Editing a nanobody against a Streptomyces monooxygenase

A histidine, able both to hydrogen-bond and to offer a flat ring for packing, sits in a helix at this site on the antibiotic biosynthesis monooxygenase of Streptomyces sp. GS7. The binder is a nanobody (VHH). All structures and binding outcomes here come from computation, not from experiment.

Target sequence: MQVMVRYTFRPERVDESVALLHAVHADLERARPRGQRYETCRLDGSGSFPALITSDGDPVAAPHHQLASFHRYLAALSEVCSEQPVATCVDEVGSYRPWETWA

Starting nanobody: QVQLVESGGGLVQAGGSLRLSCAASGFTGRIIAMRWYRQAPGKEREWVAAISTRNGKTYYADSVKGRFTISRDNAKNTVYLQMNSLKPEDTAVYYCNVTEMDPDYRLSFYWGQGTQVTVSA

A model of the two together, with the target as the first chain:
Amino acid sequence: MQVMVRYTFRPERVDESVALLHAVHADLERARPRGQRYETCRLDGSGSFPALITSDGDPVAAPHHQLASFHRYLAALSEVCSEQPVATCVDEVGSYRPWETWA
Amino acid sequence: QVQLVESGGGLVQAGGSLRLSCAASGFTGRIIAMRWYRQAPGKEREWVAAISTRNGKTYYADSVKGRFTISRDNAKNTVYLQMNSLKPEDTAVYYCNVTEMDPDYRLSFYWGQGTQVTVSA
Repeated sequence: MQVMVRYTFRPERVDESVALLHAVHADLERARPRGQRYETCRLDGSGSFPALITSDGDPVAAPHHQLASFHRYLAALSEVCSEQPVATCVDEVGSYRPWETWA
Repeated sequence: QVQLVESGGGLVQAGGSLRLSCAASGFTGRIIAMRWYRQAPGKEREWVAAISTRNGKTYYADSVKGRFTISRDNAKNTVYLQMNSLKPEDTAVYYCNVTEMDPDYRLSFYWGQGTQVTVSA
């Protein structure tokens, strides 16, 4: 199952929010959970950060929910977000990742 | 307005049992997930268990598998954590966490105030 979650941060809290997200992604890189892809981007010139989350299991138990860094991120959301995160179910139309073969 | 109230904590000897409850009220959207976390003194809050409201499937941290059972009363928006074979290392404040989704797919995340569980040797 694939979900896009769009996070929108208050302008003055973007640096703090990015640091929290960097911690989440660092933990994902270290733990290397199976059956999950997790990508976070920033829309250019904005406070909008779409995350594309792919899980082969139930999203409720997706591996990132087990990370202390993700818990810290969630706990901060009421303070750092300017609007509630928005979740959208999506279907993958295509995927191409040439740099993955390099690593 | 939105409230999560944990209860059922207390002092128990190692090997004993406790049942925690988290009553959720004041939500205007749909609860999509309910989770238990715990925080021991001087430690970071850690995940313990989760239940999906869609399919009722349950998930557990390795440290509690086989000893703890999460369950839900669909009619009351209440989640339970049955804790058996308790060990001193289970001593922590236990927190309920709820994810709400409104009809426009906006997410809200809520935490309860916590309930203390103390397991004596």

Numbering is sequential along each chain, with no antibody scheme. The histidine is the target's His65, initially held by the nanobody's Arg35. CDR2 lies by the target loop containing Asp58, Val60 and Ala61, framework residues cover the helix around target His71, and CDR3 runs along target residues Gln84 to Ala87. Each mutant is built from and compared with the template, the best design so far.

1. Y105D and L107Y edit CDR3, where Tyr105 pairs its backbone with target Ala87, and Leu107 pairs with target Pro85 while packing on Ala87. The mutant is predicted to be destabilizing for binding. It has no reliable pose. A new charge or a larger ring could disturb the backbone pairing, but the effects cannot be separated.

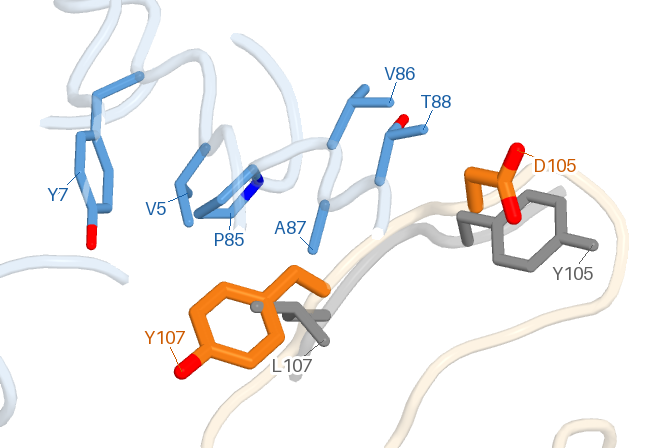
L107Y and Y105D near target Pro85, Val86 and Ala87, with old side chains gray, new ones orange and target residues blue. The close-ups each come from a single predicted structure, whose polar contacts are dashed; the text follows the consensus of the predictions, so the two can differ.

2. F109L shrinks a CDR3 side chain that rests on the target's helical Leu74 and Leu77. The prediction is a probably worse binder. The model cannot place it with confidence. Leucine is still hydrophobic, so this patch may need the reach or flat face of phenylalanine.

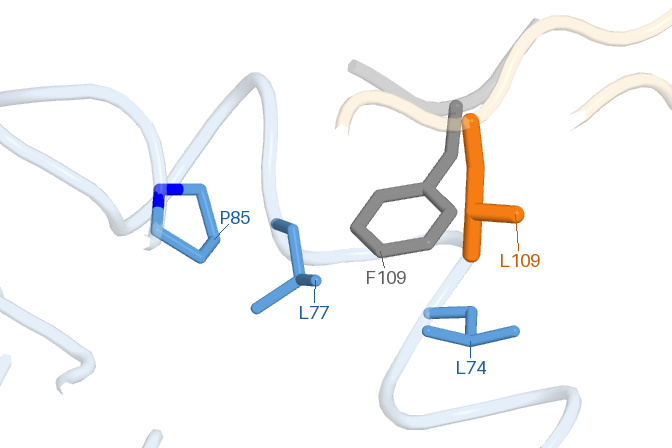
F109L laid onto the template's pose, beside target Leu74, Leu77 and Pro85.

3. L107F, alone, puts a ring in place of the leucine lying against target Pro85 and Ala87. Predicted affinity probably sinks below the template's. No dependable pose emerges, perhaps because the ring is too bulky to let the backbones pair.

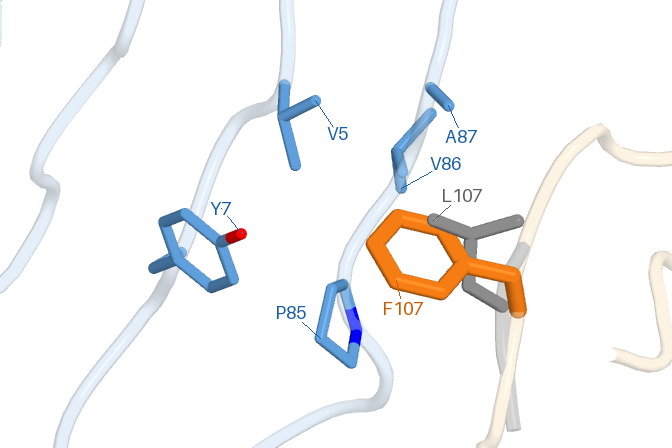
L107F near target Val5, Tyr7, Pro85 and Ala87.

4. L107I swaps the same leucine, next to target Pro85 and Ala87, for its isomer. The short version: worse binding is expected. The pose is again uncertain. Since size and hydrophobicity hardly change, this result and the last suggest that leucine's particular shape matters.

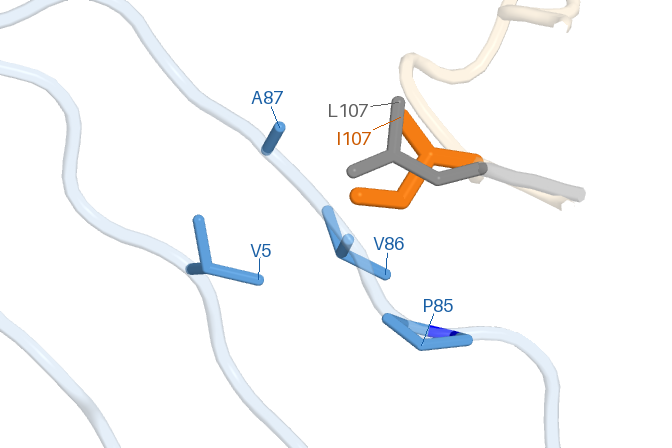
L107I near target Val5, Pro85 and Ala87.

5. S108R replaces a CDR3 serine that hydrogen-bonds to target Gln84. The computed verdict is destabilizing, and the model settles on no clear pose. Arginine can donate hydrogen bonds too, but its long, charged side chain may not fit where a small hydroxyl does.

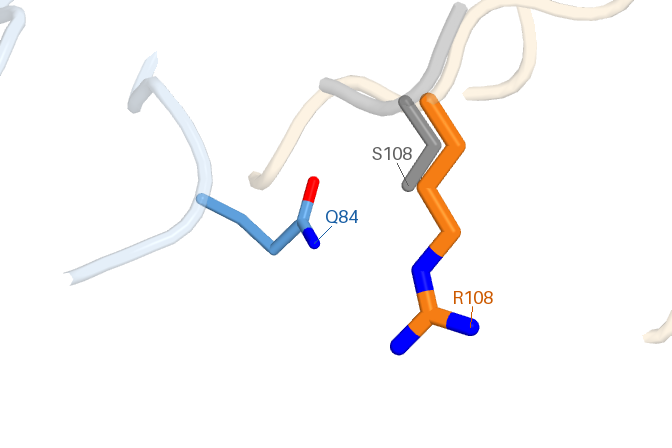
S108R beside target Gln84.

6. I51Y enlarges a CDR2 residue that only grazes target Val60, while Y105I changes the CDR3 residue paired with target Ala87. This mutant is modelled as probably a worse binder. Without a trustworthy pose, there are no contacts to show which edit is responsible. The starting design remains the template.

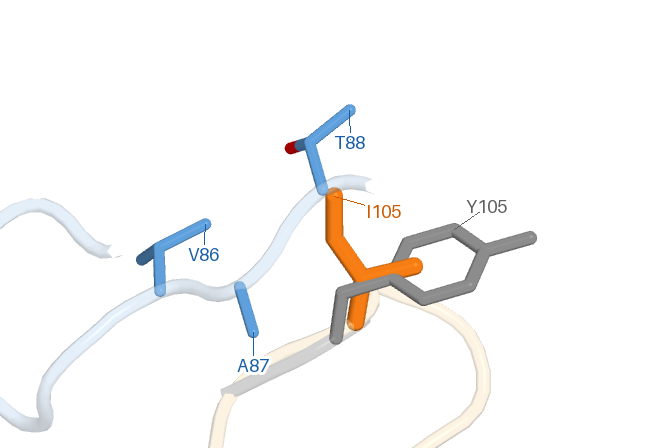
Y105I near target Val86, Ala87 and Thr88.

7. S52L lengthens a CDR2 serine that makes only faint contact with target Asp58 and Val60. Predicted affinity rises far above the template's, and the edit is kept. Leu52 packs on target Ala61 and His65, and the pose shifts. The nanobody's Tyr37 gains a hydrogen bond to target His71's backbone and packs on Ala75, while its Trp47 reaches target Ala68. In exchange, its Ala33 leaves target Val60, and its Arg35 stops hydrogen-bonding to Val60 and His65. The longer side chain probably fills unused space and helps seat the framework on the helix.

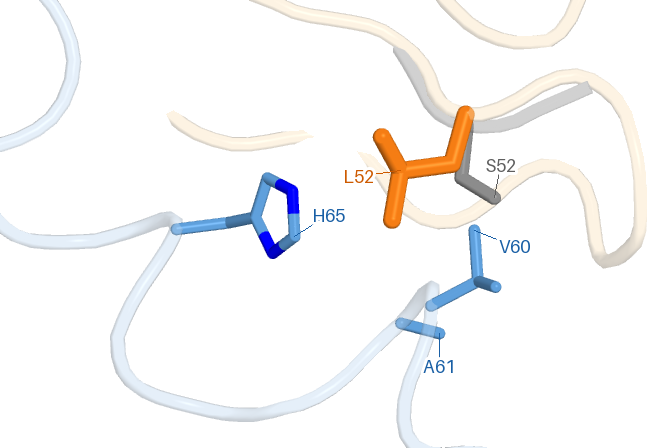
S52L with target Val60, Ala61 and His65, the earlier binder laid onto the mutant's pose.

8. N55R and Y59F both fall in CDR2. Asn55 only brushes target Ala61, whereas Tyr59 now hydrogen-bonds to Ala61's backbone and packs on target His65 and Gln66. In short, the model expects better binding, and both edits enter the template. Arg55 forms a salt bridge with target Asp58, and Phe59 keeps the ring packing without the hydrogen bond. The charge pair is a plausible source of the gain, though neither edit is tested alone.

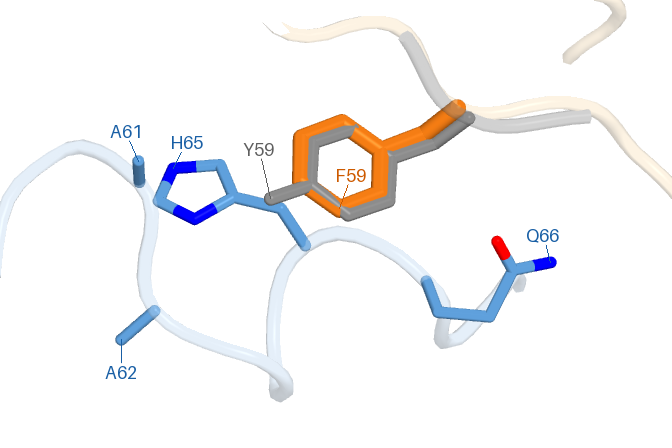
Y59F among target Ala61, Ala62, His65 and Gln66.

9. K57V replaces a CDR2 lysine that scarcely reaches target Ala61. The edit is predicted to stabilize binding and is carried forward. Val57 packs on Ala61, while the nanobody's Leu52 gives up that contact. A compact hydrophobic group probably suits alanine's methyl better than a flexible, charged chain.

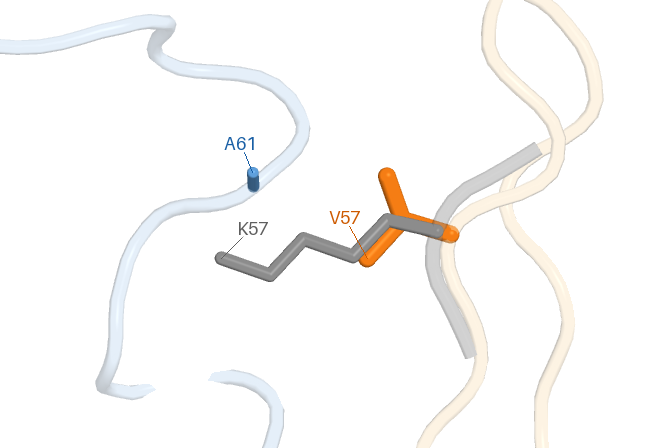
K57V beside target Ala61.

10. R106F and F109P return to CDR3, where Arg106 packs on target Gln84 and Phe109 now lies on target Leu77 and Pro85. The model points to a worse binder. Phe106 keeps Gln84 and adds target Val86, but Pro109 exchanges its former partners for target Ser78. Losing the ring at 109 may outweigh the added packing, consistent with F109L, although R106F could also contribute.

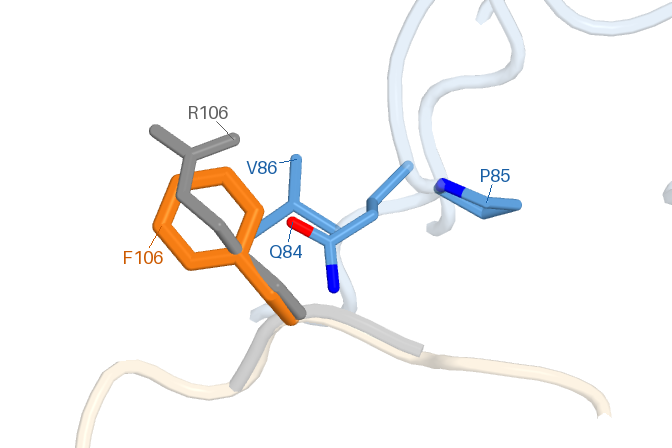
R106F beside target Gln84, Pro85 and Val86.

11. V57K restores lysine where valine packs on target Ala61, and F109N replaces the ring on target Leu77 and Pro85. Computed affinity sinks far below the template's. Lys57 still packs on Ala61, but Asn109 only skims target Leu74 and Leu77. Both edits probably cost something: one undoes an earlier gain, and the other offers a small polar amide to a hydrophobic patch.

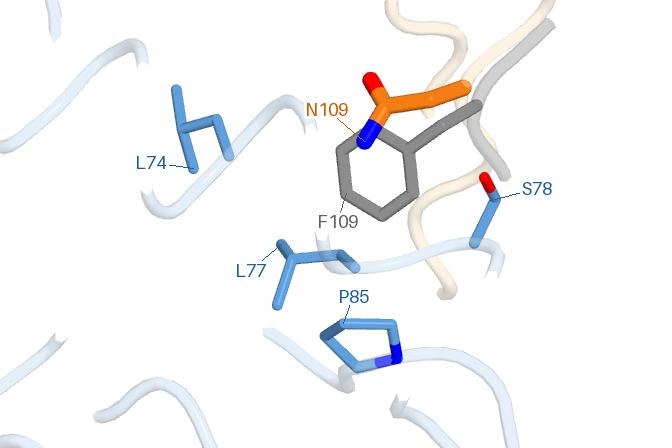
F109N near target Leu74, Leu77, Ser78 and Pro85.

12. L107N changes the leucine that pairs with and packs on target Pro85, and F109W enlarges the ring on target Leu77 and Pro85. The short version: binding is predicted to be much worse. No convincing pose remains. Asparagine may sacrifice hydrophobic packing and tryptophan may be too large, but the pair does not reveal which matters.

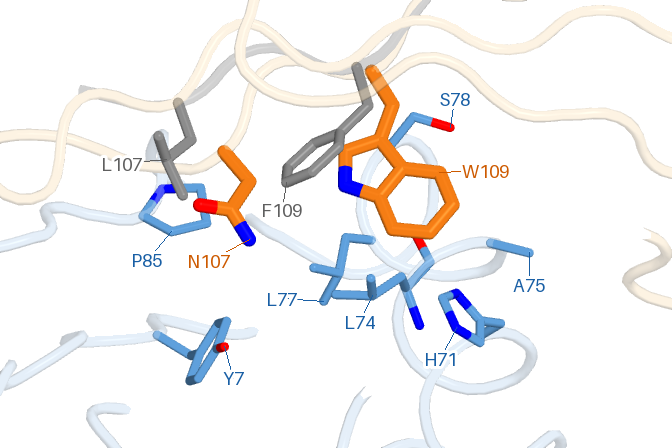
F109W and L107N laid onto the template's pose, near target Leu74, Leu77 and Pro85.

13. L52N and T53S edit neighbors in CDR2. Leu52 now packs on target Val60 and His65, and Thr53 has no lasting target contact. The computed verdict is stabilizing, so this mutant becomes the template. Asn52 hydrogen-bonds to Val60's backbone and to His65, and Ser53 packs on Val60. The nanobody's Arg35 loses a hydrogen bond it had formed with target His71. Either the new polar contacts or a closer fit at 53 could explain the gain.

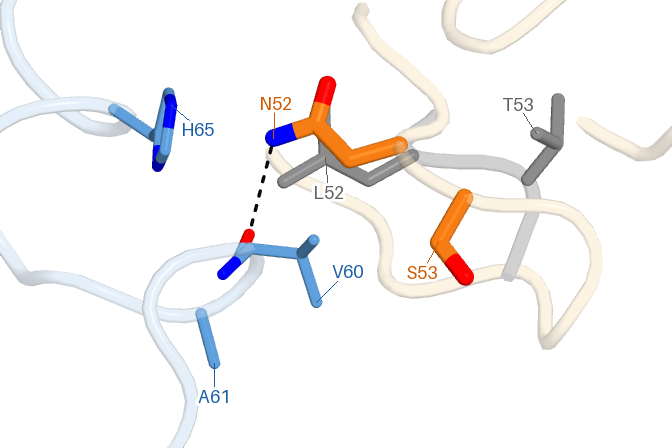
L52N and T53S beside target Val60, Ala61 and His65.

14. N52L puts leucine back in place of the asparagine bonded to target Val60 and His65, leaving Ser53 in place. The prediction is a probably neutral change, and the template keeps Asn52. Leu52 packs on the same target residues, and the nanobody's Arg35 again hydrogen-bonds to target His71 and packs on it. Packing and hydrogen bonding at 52 thus seem interchangeable, which points to T53S as the likelier source of the previous gain.

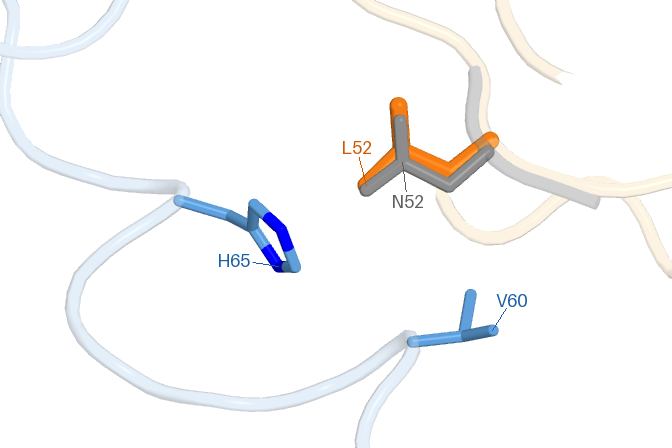
N52L beside target Val60 and His65.

15. V57A trims the CDR2 valine now touching target Val60 and Ala61, while L107R puts a charge on the CDR3 position against target Pro85. Predicted affinity falls far below the template's. The model finds no secure pose. Alanine may leave a gap, and arginine may crowd the backbone pairing, but their shares are unknown.

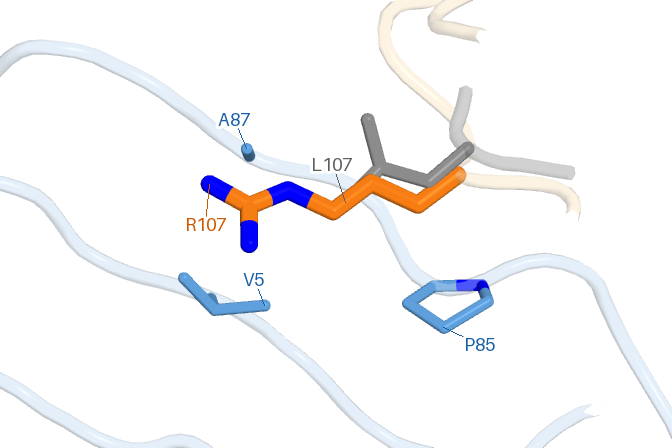
L107R laid onto the template's pose, near target Val5, Pro85 and Ala87.

16. R35M removes the charge from a CDR1 residue whose remaining contact is packing on target Leu74. In short, far worse binding is expected. The mutant cannot be placed reliably. The contacts do not explain this, since methionine should suit leucine. Arginine's polar tip may help organize the nanobody's own binding face.

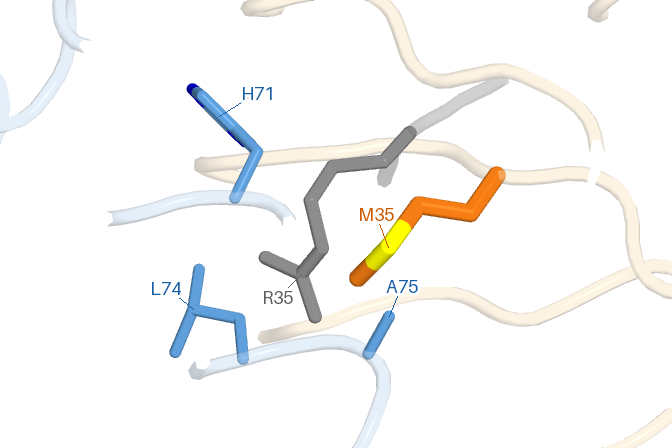
R35M near target His71, Leu74 and Ala75.

The best design is mutant 13, which carries S52N, T53S, N55R, K57V and Y59F, all in CDR2. Its interface is modelled with confidence, and it is predicted to bind far better than the start.

Final nanobody: QVQLVESGGGLVQAGGSLRLSCAASGFTGRIIAMRWYRQAPGKEREWVAAINSRRGVTFYADSVKGRFTISRDNAKNTVYLQMNSLKPEDTAVYYCNVTEMDPDYRLSFYWGQGTQVTVSA

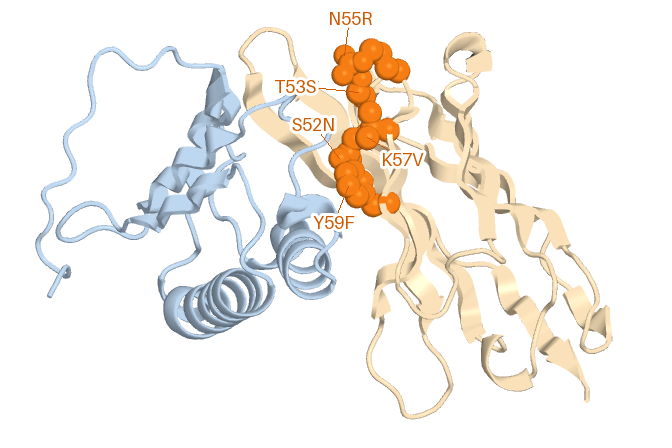
The whole final complex, with the target pale blue, the nanobody pale orange and side chains that differ from the start as orange spheres.

Against the target's Asp58 to Gln66 stretch, the predictions favor a closely fitted CDR2. Position 52 takes leucine or asparagine to engage target Val60 and His65, position 53 a small serine, and position 57 a compact, hydrophobic valine. Arginine at 55, facing target Asp58, is favored together with phenylalanine at 59, over target His65 and Gln66.

Along the target's helix from Ala68 to Ser78, the favored design retains its aromatic framework residues Tyr37, Trp47 and Trp111, though these are never varied. Its Arg35 is best kept, despite modest visible contact.

In CDR3, the predictions favor preserving the backbone pairing of Tyr105 and Leu107 with target Ala87 and Pro85, the small hydroxyl of Ser108 for target Gln84, and the ring of Phe109 on target Leu77 and Pro85. They argue against reshaping position 107, putting a long charged side chain at 108 or shrinking 109, where even conservative hydrophobic swaps at 107 and 109 weaken modelled binding.